# Designing a minibinder for a YybH family protein

An aspartate on a strand sits at the heart of this site, offering a charged side chain and a stretch of backbone to bond with. The target is a YybH family protein from Nocardioidaceae, possibly a single domain of it, and the binder has 65 residues in three helices. All structures and effects on binding here are a prediction model's presumably reasonable guesses, not measurements.

Target sequence: MNLINDQDVGAWLEEFAARVRARDLDGGRSLFDPSAIGFGTVADRYDGLDELVGAQWSDVWPRTEEFAFDAADARWLDEVLCVVAATWTSVGTTAGERRTRTGRATVVLRRSDDGGLLAVHTHMSMTPGTPA

Starting binder: MRRSWFEFFLANLERIASSSSDPELKRPRLENIARFARRQYGGSDGAEARLIYRAAIAELRALAA

Predicted starting complex, target first:
């Protein structure tokens, strides 16, 4: 039995942030279930990983630098499902202007049969009161 | 704060301290860390939470200097 379950959650967060910083869409895809549901900042909702990648990541990641999850907490609902609450920061560029961005994320992770973690849901939002 | 999260927060603090990033980026990162750590004071790993909180506060003070 592996006694470092939350270490896998932290590792997932670090790996995803690294894929964002590298603009590595395929690397990001490997961390997700193909049927994942997402909420982001471009469209109202994403049904499936292809929509999430094509509409959210493809638009936002090229305008994002230094993305990182700063703090996180997690609750395992059972041996398979974990709900993560995290905060993130990055530098975003819009119309040539660089701004520090902060926000929150809910990530629902599922442990696959091979023991790896895949996201089945992400909800990214800006810190409340943040201008768009 | 569980041991695995202690290591996660500690790694983040070290990365921030060694980074040449702007203070305006570092500050909200450190504030987020401090806030999450403070919420864990009453938990089973409150001692670890206090260490993380104090380290984040020390880095915030260093940015203000």
């Amino acid at each position: 039995m592996n006694l470092i379950n939350d270490q896998d959650v932290g590792a997932w967060l670090e790996e995803f942030a690294a894929r964002v910083r590298a603009r590595d869409l395929d690397g990001g895809r490997s961390l997700f279930d193909p049927s994942a549901i997402g909420f982001g900042t471009v469209a109202d909702r994403y049904d499936g990983l292809d929509e999430l990648v094509g509409a959210q990541w493809s638009d936002v990641w090229p305008r994002t630098e230094e993305f990182a999850f700063d703090a996180a907490d997690a609750r395992w609902l059972d041996e398979v499902l974990c709900v993560v609450a995290a905060t993130w920061t990055s530098v975003g560029t819009t119309a040539g202007e660089r701004r520090t961005r902060t926000g929150r994320a809910t990530v629902v992770l599922r442990r696959s049969d091979d023991g790896g973690l895949l996201a089945v849901h992400t909800h990214m939002s800006m810190t409340p009161g943040t201008p768009a | 704060m569980r041991r695995s999260w202690f290591e996660f927060f500690l790694a983040n603090l070290e990365r921030i301290a060694s980074s040449s990033s702007d203070p305006e980026l570092k500050r909200p990162r450190l504030e987020n860390i401090a806030r999450f750590a403070r919420r864990q004071y009453g938990g089973s790993d409150g001692a670890e939470a206090r260490l993380i909180y104090r380290a984040a506060i020390a880095e915030l003070r260093a940015l203000a200097a």

That aspartate is the target's Asp70. Each mutant is made from, and compared with, the best design so far, called the template. Mutations are always in the binder, and the starting design remains the template until a replacement is named.

## Ser4→Lys/Phe36→Met/Leu51→Glu

Q: Ser4 rests against target Asp6, Phe36 covers target Ala71, Ala72 and Thr87, and Leu51 has no steady target contact. What do lysine, methionine and glutamate do here?

A: The predicted effect is strongly negative, and the binder has no reliable placement. Losing the ring at 36 may contribute, but the mutations cannot be separated.

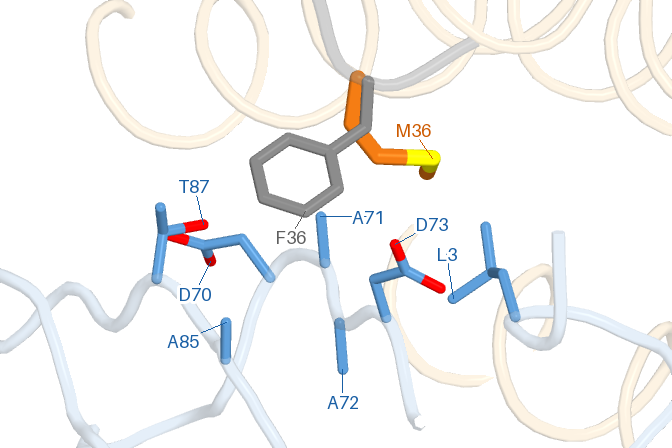
Phe36→Met near target Ala71, Ala72 and Thr87, with the old side chain gray, the new one orange and target residues blue. Throughout, dashed lines are the polar contacts of just the one model drawn; only those that persist from model to model count as bonds in the text.

## Asn12→Ser

Q: Asn12, in the first helix, hydrogen-bonds to the backbone of target Phe69 and Asp70. How does the shorter serine fare?

A: It is a poorer predicted binder, with an uncertain pose. In this template, serine may not readily reproduce the amide's bonds.

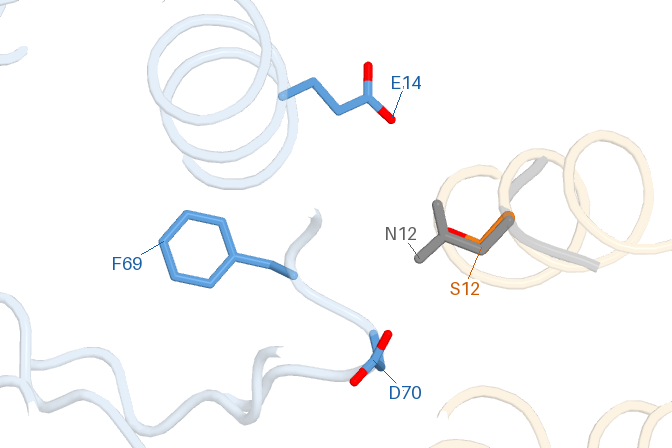
Asn12→Ser beside target Phe69 and Asp70.

## Ser4→Lys

Q: What happens when Ser4, lying against target Asp6, alone becomes lysine?

A: The mutation is expected to reduce affinity. A nearby opposite charge looks attractive, but no dependable pose emerges, and the contacts do not explain the loss.

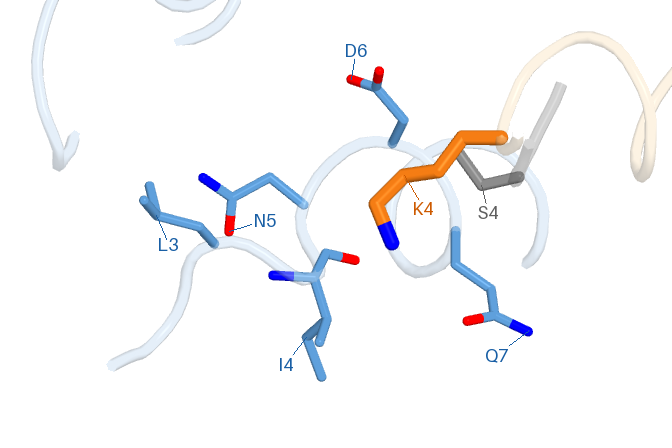
Ser4→Lys near target Asp6 and Gln7.

## Phe36→Asp

Q: Phe36, in the second helix, lies over target Ala71, Ala72 and Thr87. What if it becomes aspartate?

A: The mutant is a far poorer predicted binder and cannot be placed with confidence. It probably loses nonpolar cover while bringing a negative charge near target Asp73.

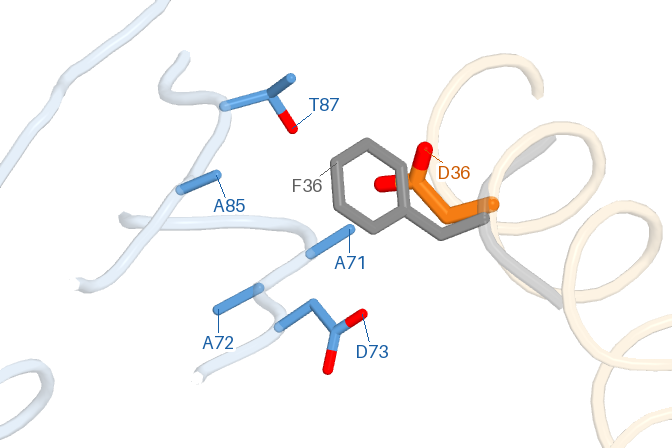
Phe36→Asp laid onto the template's pose, near target Ala71, Ala72, Asp73 and Thr87.

## Arg29→Lys

Q: Arg29 forms salt bridges with target Glu66 and Asp70, bonds to the Glu66 backbone and leans on Asp70 and Thr89. How does lysine compare?

A: It is expected to reduce affinity sharply, and the pose is unresolved. Charge alone seems insufficient: arginine's broad guanidinium group can bond in several directions over a wider span.

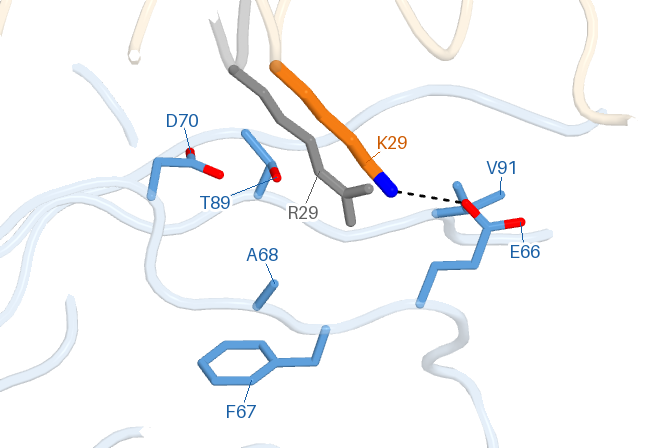
Arg29→Lys among target Glu66, Asp70 and Thr89.

## Ser21→Gly/Leu25→Gly/Ile33→Leu

Q: Ser21, in a loop, bonds to target Glu66. Leu25 meets target Glu66, Ser90 and Val91, and Ile33 meets target Asp70. What follows from two glycines and a leucine?

A: The predicted effect is heavily negative, with no trustworthy pose. Glycines remove side-chain contacts and may loosen the fold, though no single mutation can be blamed.

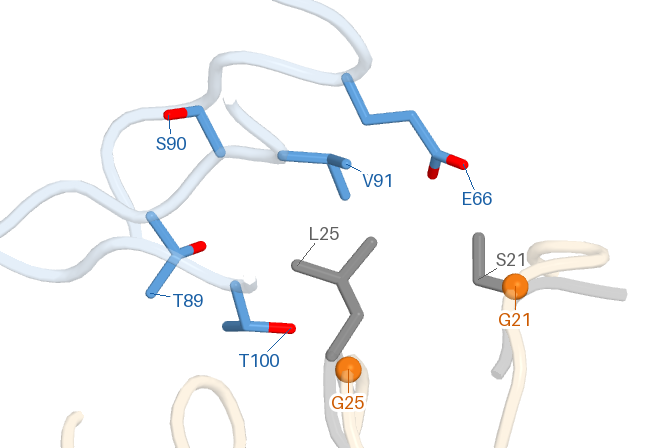
Leu25→Gly and Ser21→Gly laid onto the template's pose, near target Glu66, Ser90 and Val91.

## Phe9→Trp/Leu25→Phe/Pro28→Met

Q: Phe9 touches target Ala71, Leu25 touches target Glu66, Ser90 and Val91, and Pro28 touches target Thr102. What does enlarging all three do?

A: It gives a poorer predicted binder whose position is unclear. Crowding is plausible, but its source is not isolated.

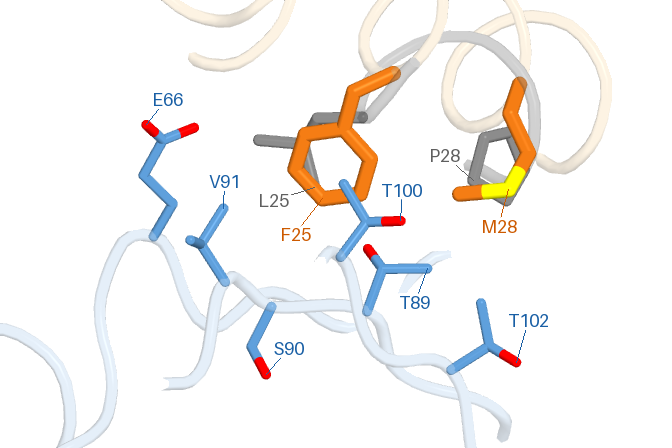
Leu25→Phe and Pro28→Met near target Glu66, Val91 and Thr102.

## Ile33→Ala

Q: Ile33 sits against target Asp70. What comes of trimming it to alanine?

A: The change is expected to reduce affinity greatly, and the model settles on no pose. Isoleucine's bulk may support both the interface and the binder's own helix packing.

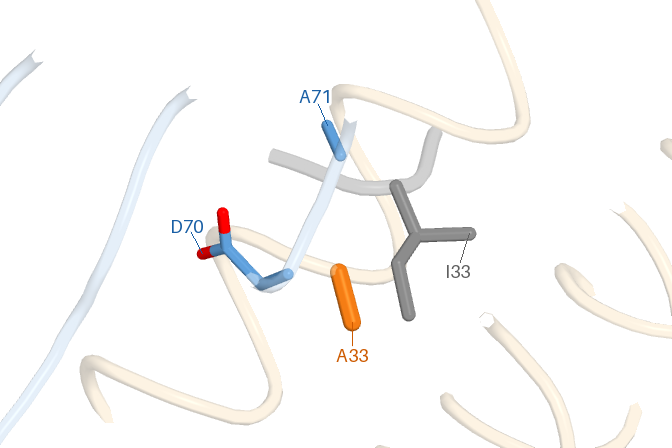
Ile33→Ala beside target Asp70 and Ala71.

## Asn12→Ala

Q: What if Asn12, bonded to the backbone of target Phe69 and Asp70, becomes alanine?

A: The predicted effect is strongly negative, and the placement is doubtful. A methyl group cannot hydrogen-bond, which may be why alanine fares worse than serine.

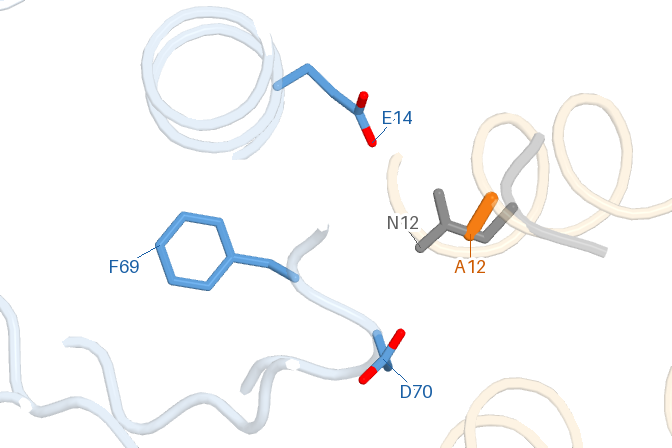
Asn12→Ala near target Phe69 and Asp70.

## Asn12→Gln

Q: Glutamine keeps the amide with which Asn12 bonds to target Phe69 and Asp70, but adds a carbon. How does it do?

A: It is a poorer predicted binder, without a firm pose. The longer side chain may carry the amide past its backbone partners.

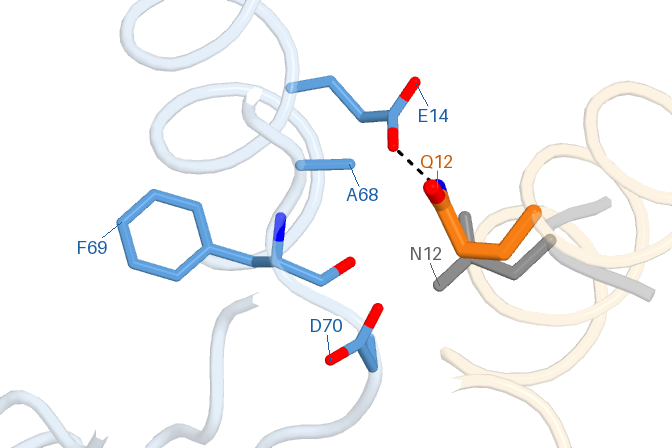
Asn12→Gln near target Ala68, Phe69 and Asp70.

## Phe8→Leu

Q: Phe8 nestles between Gly10, Leu13 and Glu14 on a target helix and Ala71 on a target strand. What does leucine do there?

A: It is expected to reduce affinity, and the docking becomes uncertain. Leucine is nonpolar too, but probably fills this space less well than a flat ring.

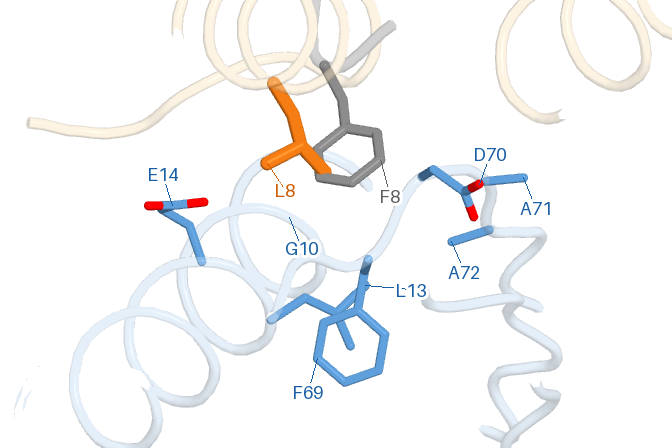
Phe8→Leu among target Gly10, Leu13, Glu14 and Ala71.

## Ser4→His/Phe8→His/Arg29→Ser

Q: Ser4 touches target Asp6, Phe8 covers the target patch around Leu13, and Arg29 bridges target Glu66 and Asp70. What is the result of two histidines and a serine?

A: The mutant is a much poorer predicted binder, with no credible pose. Serine cannot form salt bridges and histidine is more polar than phenylalanine, but their shares are unknown.

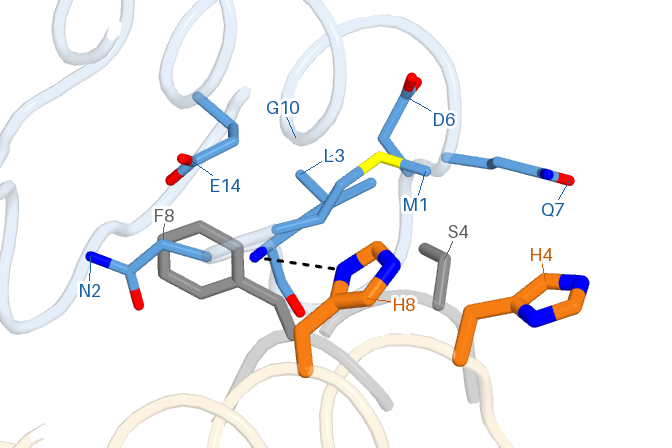
Phe8→His and Ser4→His near target Asp6, Gly10 and Glu14.

## Phe8→Glu

Q: What if glutamate replaces Phe8 against target Gly10, Leu13, Glu14 and Ala71?

A: The predicted effect is severely negative, and no pose stands out. A carboxylate probably suits neither the nonpolar patch nor target Glu14, which fits its faring worse than leucine.

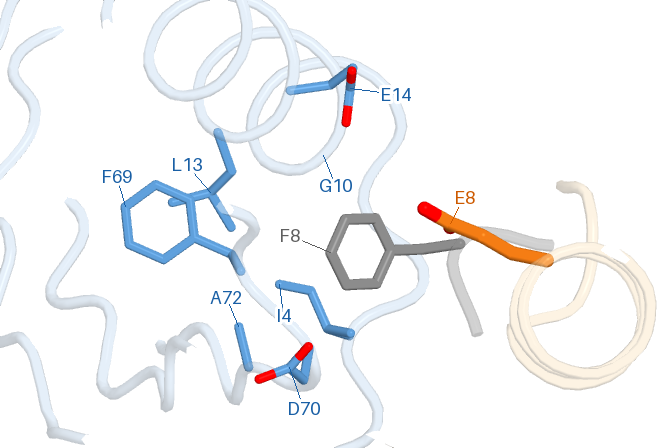
Phe8→Glu near target Gly10, Leu13 and Glu14.

## Leu25→Trp

Q: Leu25 lies on target Glu66, Ser90 and Val91. How does tryptophan fare in its place?

A: It is expected to reduce affinity substantially, leaving the binder's position undetermined. The double ring may be too bulky here.

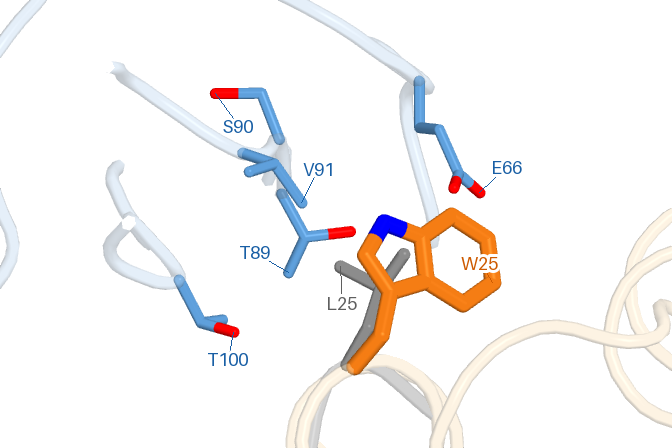
Leu25→Trp laid onto the template's pose, near target Glu66, Ser90 and Val91.

## Phe9→Ala/Asn12→Ser/Tyr41→Phe

Q: Phe9 touches target Ala71, Asn12 bonds to the backbone of target Phe69 and Asp70, and Tyr41 has no steady target contact. What do alanine, serine and phenylalanine do together?

A: The mutant is a better predicted binder and becomes the template. Ser12 rests on target Asp70 and bonds to its backbone, while Ala9 and Phe41 make no lasting target contact. The binder's Phe8 gains target Asp70 and Ala72, its Asn32 bonds to target Thr89, and its Trp5 leaves target Val9, Gly10 and Leu13.

Serine alone was unfavorable, so context matters. Perhaps the smaller side chains let the first helix settle differently, but no one mutation earns the credit.

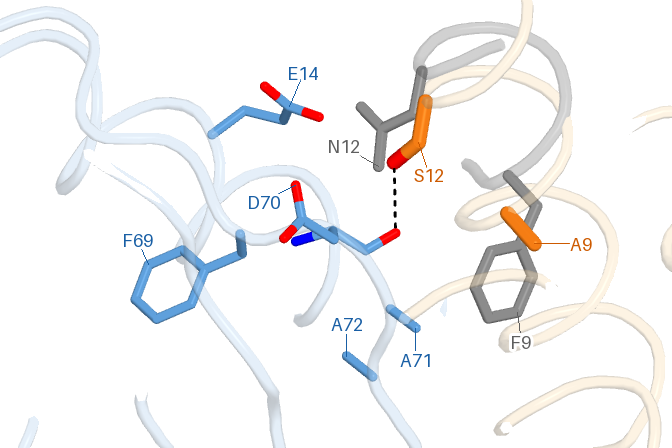
Asn12→Ser and Phe9→Ala near target Phe69, Asp70 and Ala71.

## Trp5→Asp

Q: In this template, Trp5 only grazes target Ala72 and Asp73. What happens with aspartate?

A: It is expected to enhance affinity greatly, and the mutant becomes the template. Asp5 bonds to the backbone of target Ala74 and lies against target Asp73 despite their like charges. The binder's Arg39 gains a salt bridge with that Asp73, and its Asn32 bonds to target Thr102. Phe8 gives up target Asp70 and Ala72, and Phe36 also loses Ala72.

A backbone bond is probably worth more than a poorly seated ring, and Arg39 may offset the repulsion.

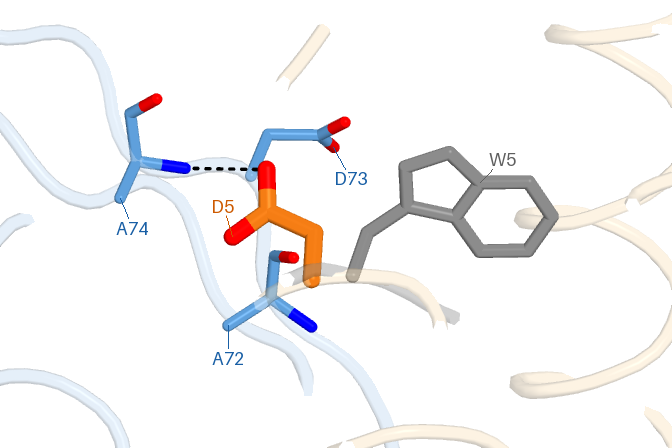
Trp5→Asp beside target Ala72, Asp73 and Ala74.

## Ser20→Asp

Q: Ser20 sits in a loop without steady target contact. What does aspartate do there?

A: The predicted effect is positive, and this mutant is the new template. Asp20 also stays clear of the target, while the binder's Pro28 picks up contact with target Thr102. The loop may be steadier, but the contacts say little about why.

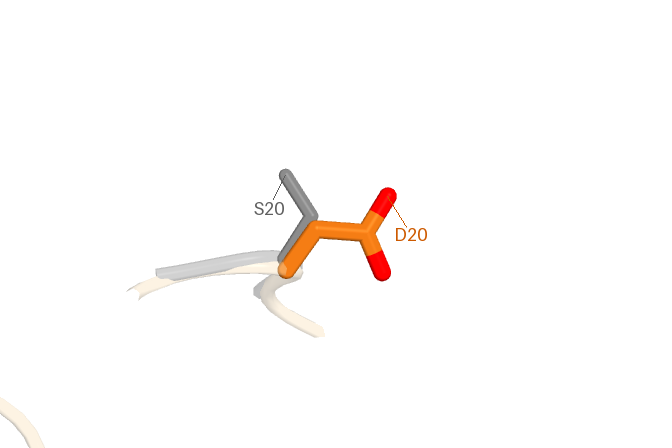
Ser20→Asp, with no target residue close enough to draw.

## Ser4→Lys

Q: Ser4 still rests on target Asp6. How does lysine fare in the present template?

A: Predicted affinity is about unchanged, so the template stays. Lys4 trades that contact for a salt bridge with target Asp8, which may be too exposed to water to add much. The earlier penalty evidently depends on the surrounding design.

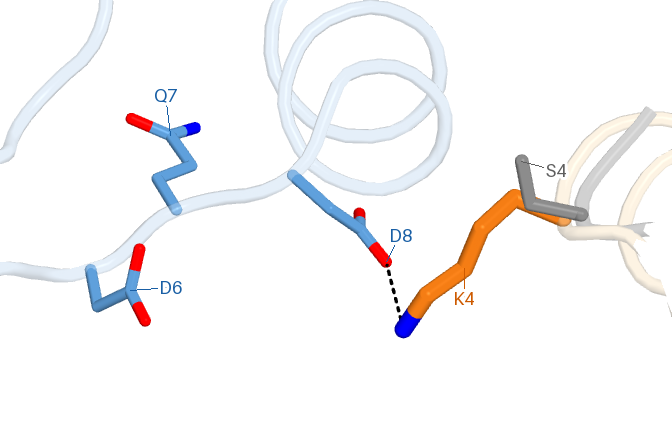
Ser4→Lys near target Asp6, Gln7 and Asp8.

## Ile57→Gln

Q: Ile57, in the third helix, has no steady target contact. What does glutamine change?

A: The predicted effect is neutral, and the template is kept. Gln57 makes no stable contact either, which probably explains the indifference.

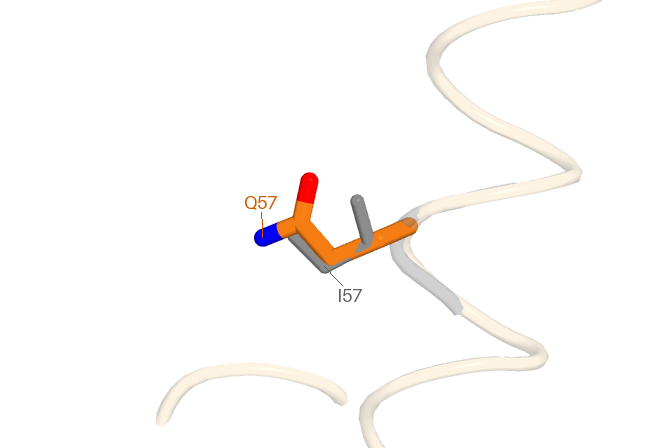
Ile57→Gln, with no target residue near enough to draw.

## What this target wants

The best design carries Trp5→Asp/Phe9→Ala/Asn12→Ser/Ser20→Asp/Tyr41→Phe. It is a far better predicted binder than the start, and its interface is modelled with confidence.

Final binder: MRRSDFEFALASLERIASSDSDPELKRPRLENIARFARRQFGGSDGAEARLIYRAAIAELRALAA

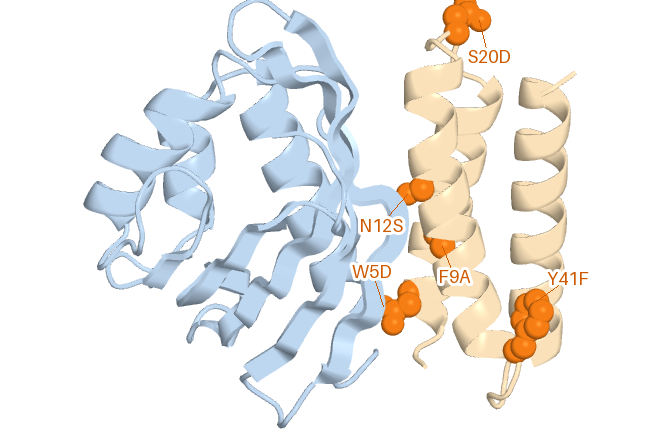
The final complex, with the target pale blue, the binder pale orange and side chains that differ from the start as orange spheres.

The predictions favor a binder that surrounds target Asp70, with arginine at 29 for a salt bridge, asparagine at 32 for a hydrogen bond and a bulky nonpolar residue at 33. Position 12 wants a short polar side chain that reaches the target backbone: asparagine in the starting design, or serine alongside Ala9 and Phe41.

Around this center, they favor phenylalanine at 8 against target Gly10, Leu13 and Ala71, phenylalanine at 36 over target Ala71, and leucine at 25 by target Val91. Aspartate is preferred to tryptophan at 5, where it bonds to the target's Ala74 backbone, and to serine at 20, away from the interface. In the final model, the binder's Arg15 and Arg39 also pair with target Glu14 and Asp73, though neither was mutated.

The predictions argue against acids at 8 or 36, tryptophan at 25, alanine at 12 or 33, and even lysine at 29. Those results come from the starting template, and as positions 4 and 12 show, a mutation can fare differently once the surrounding design changes.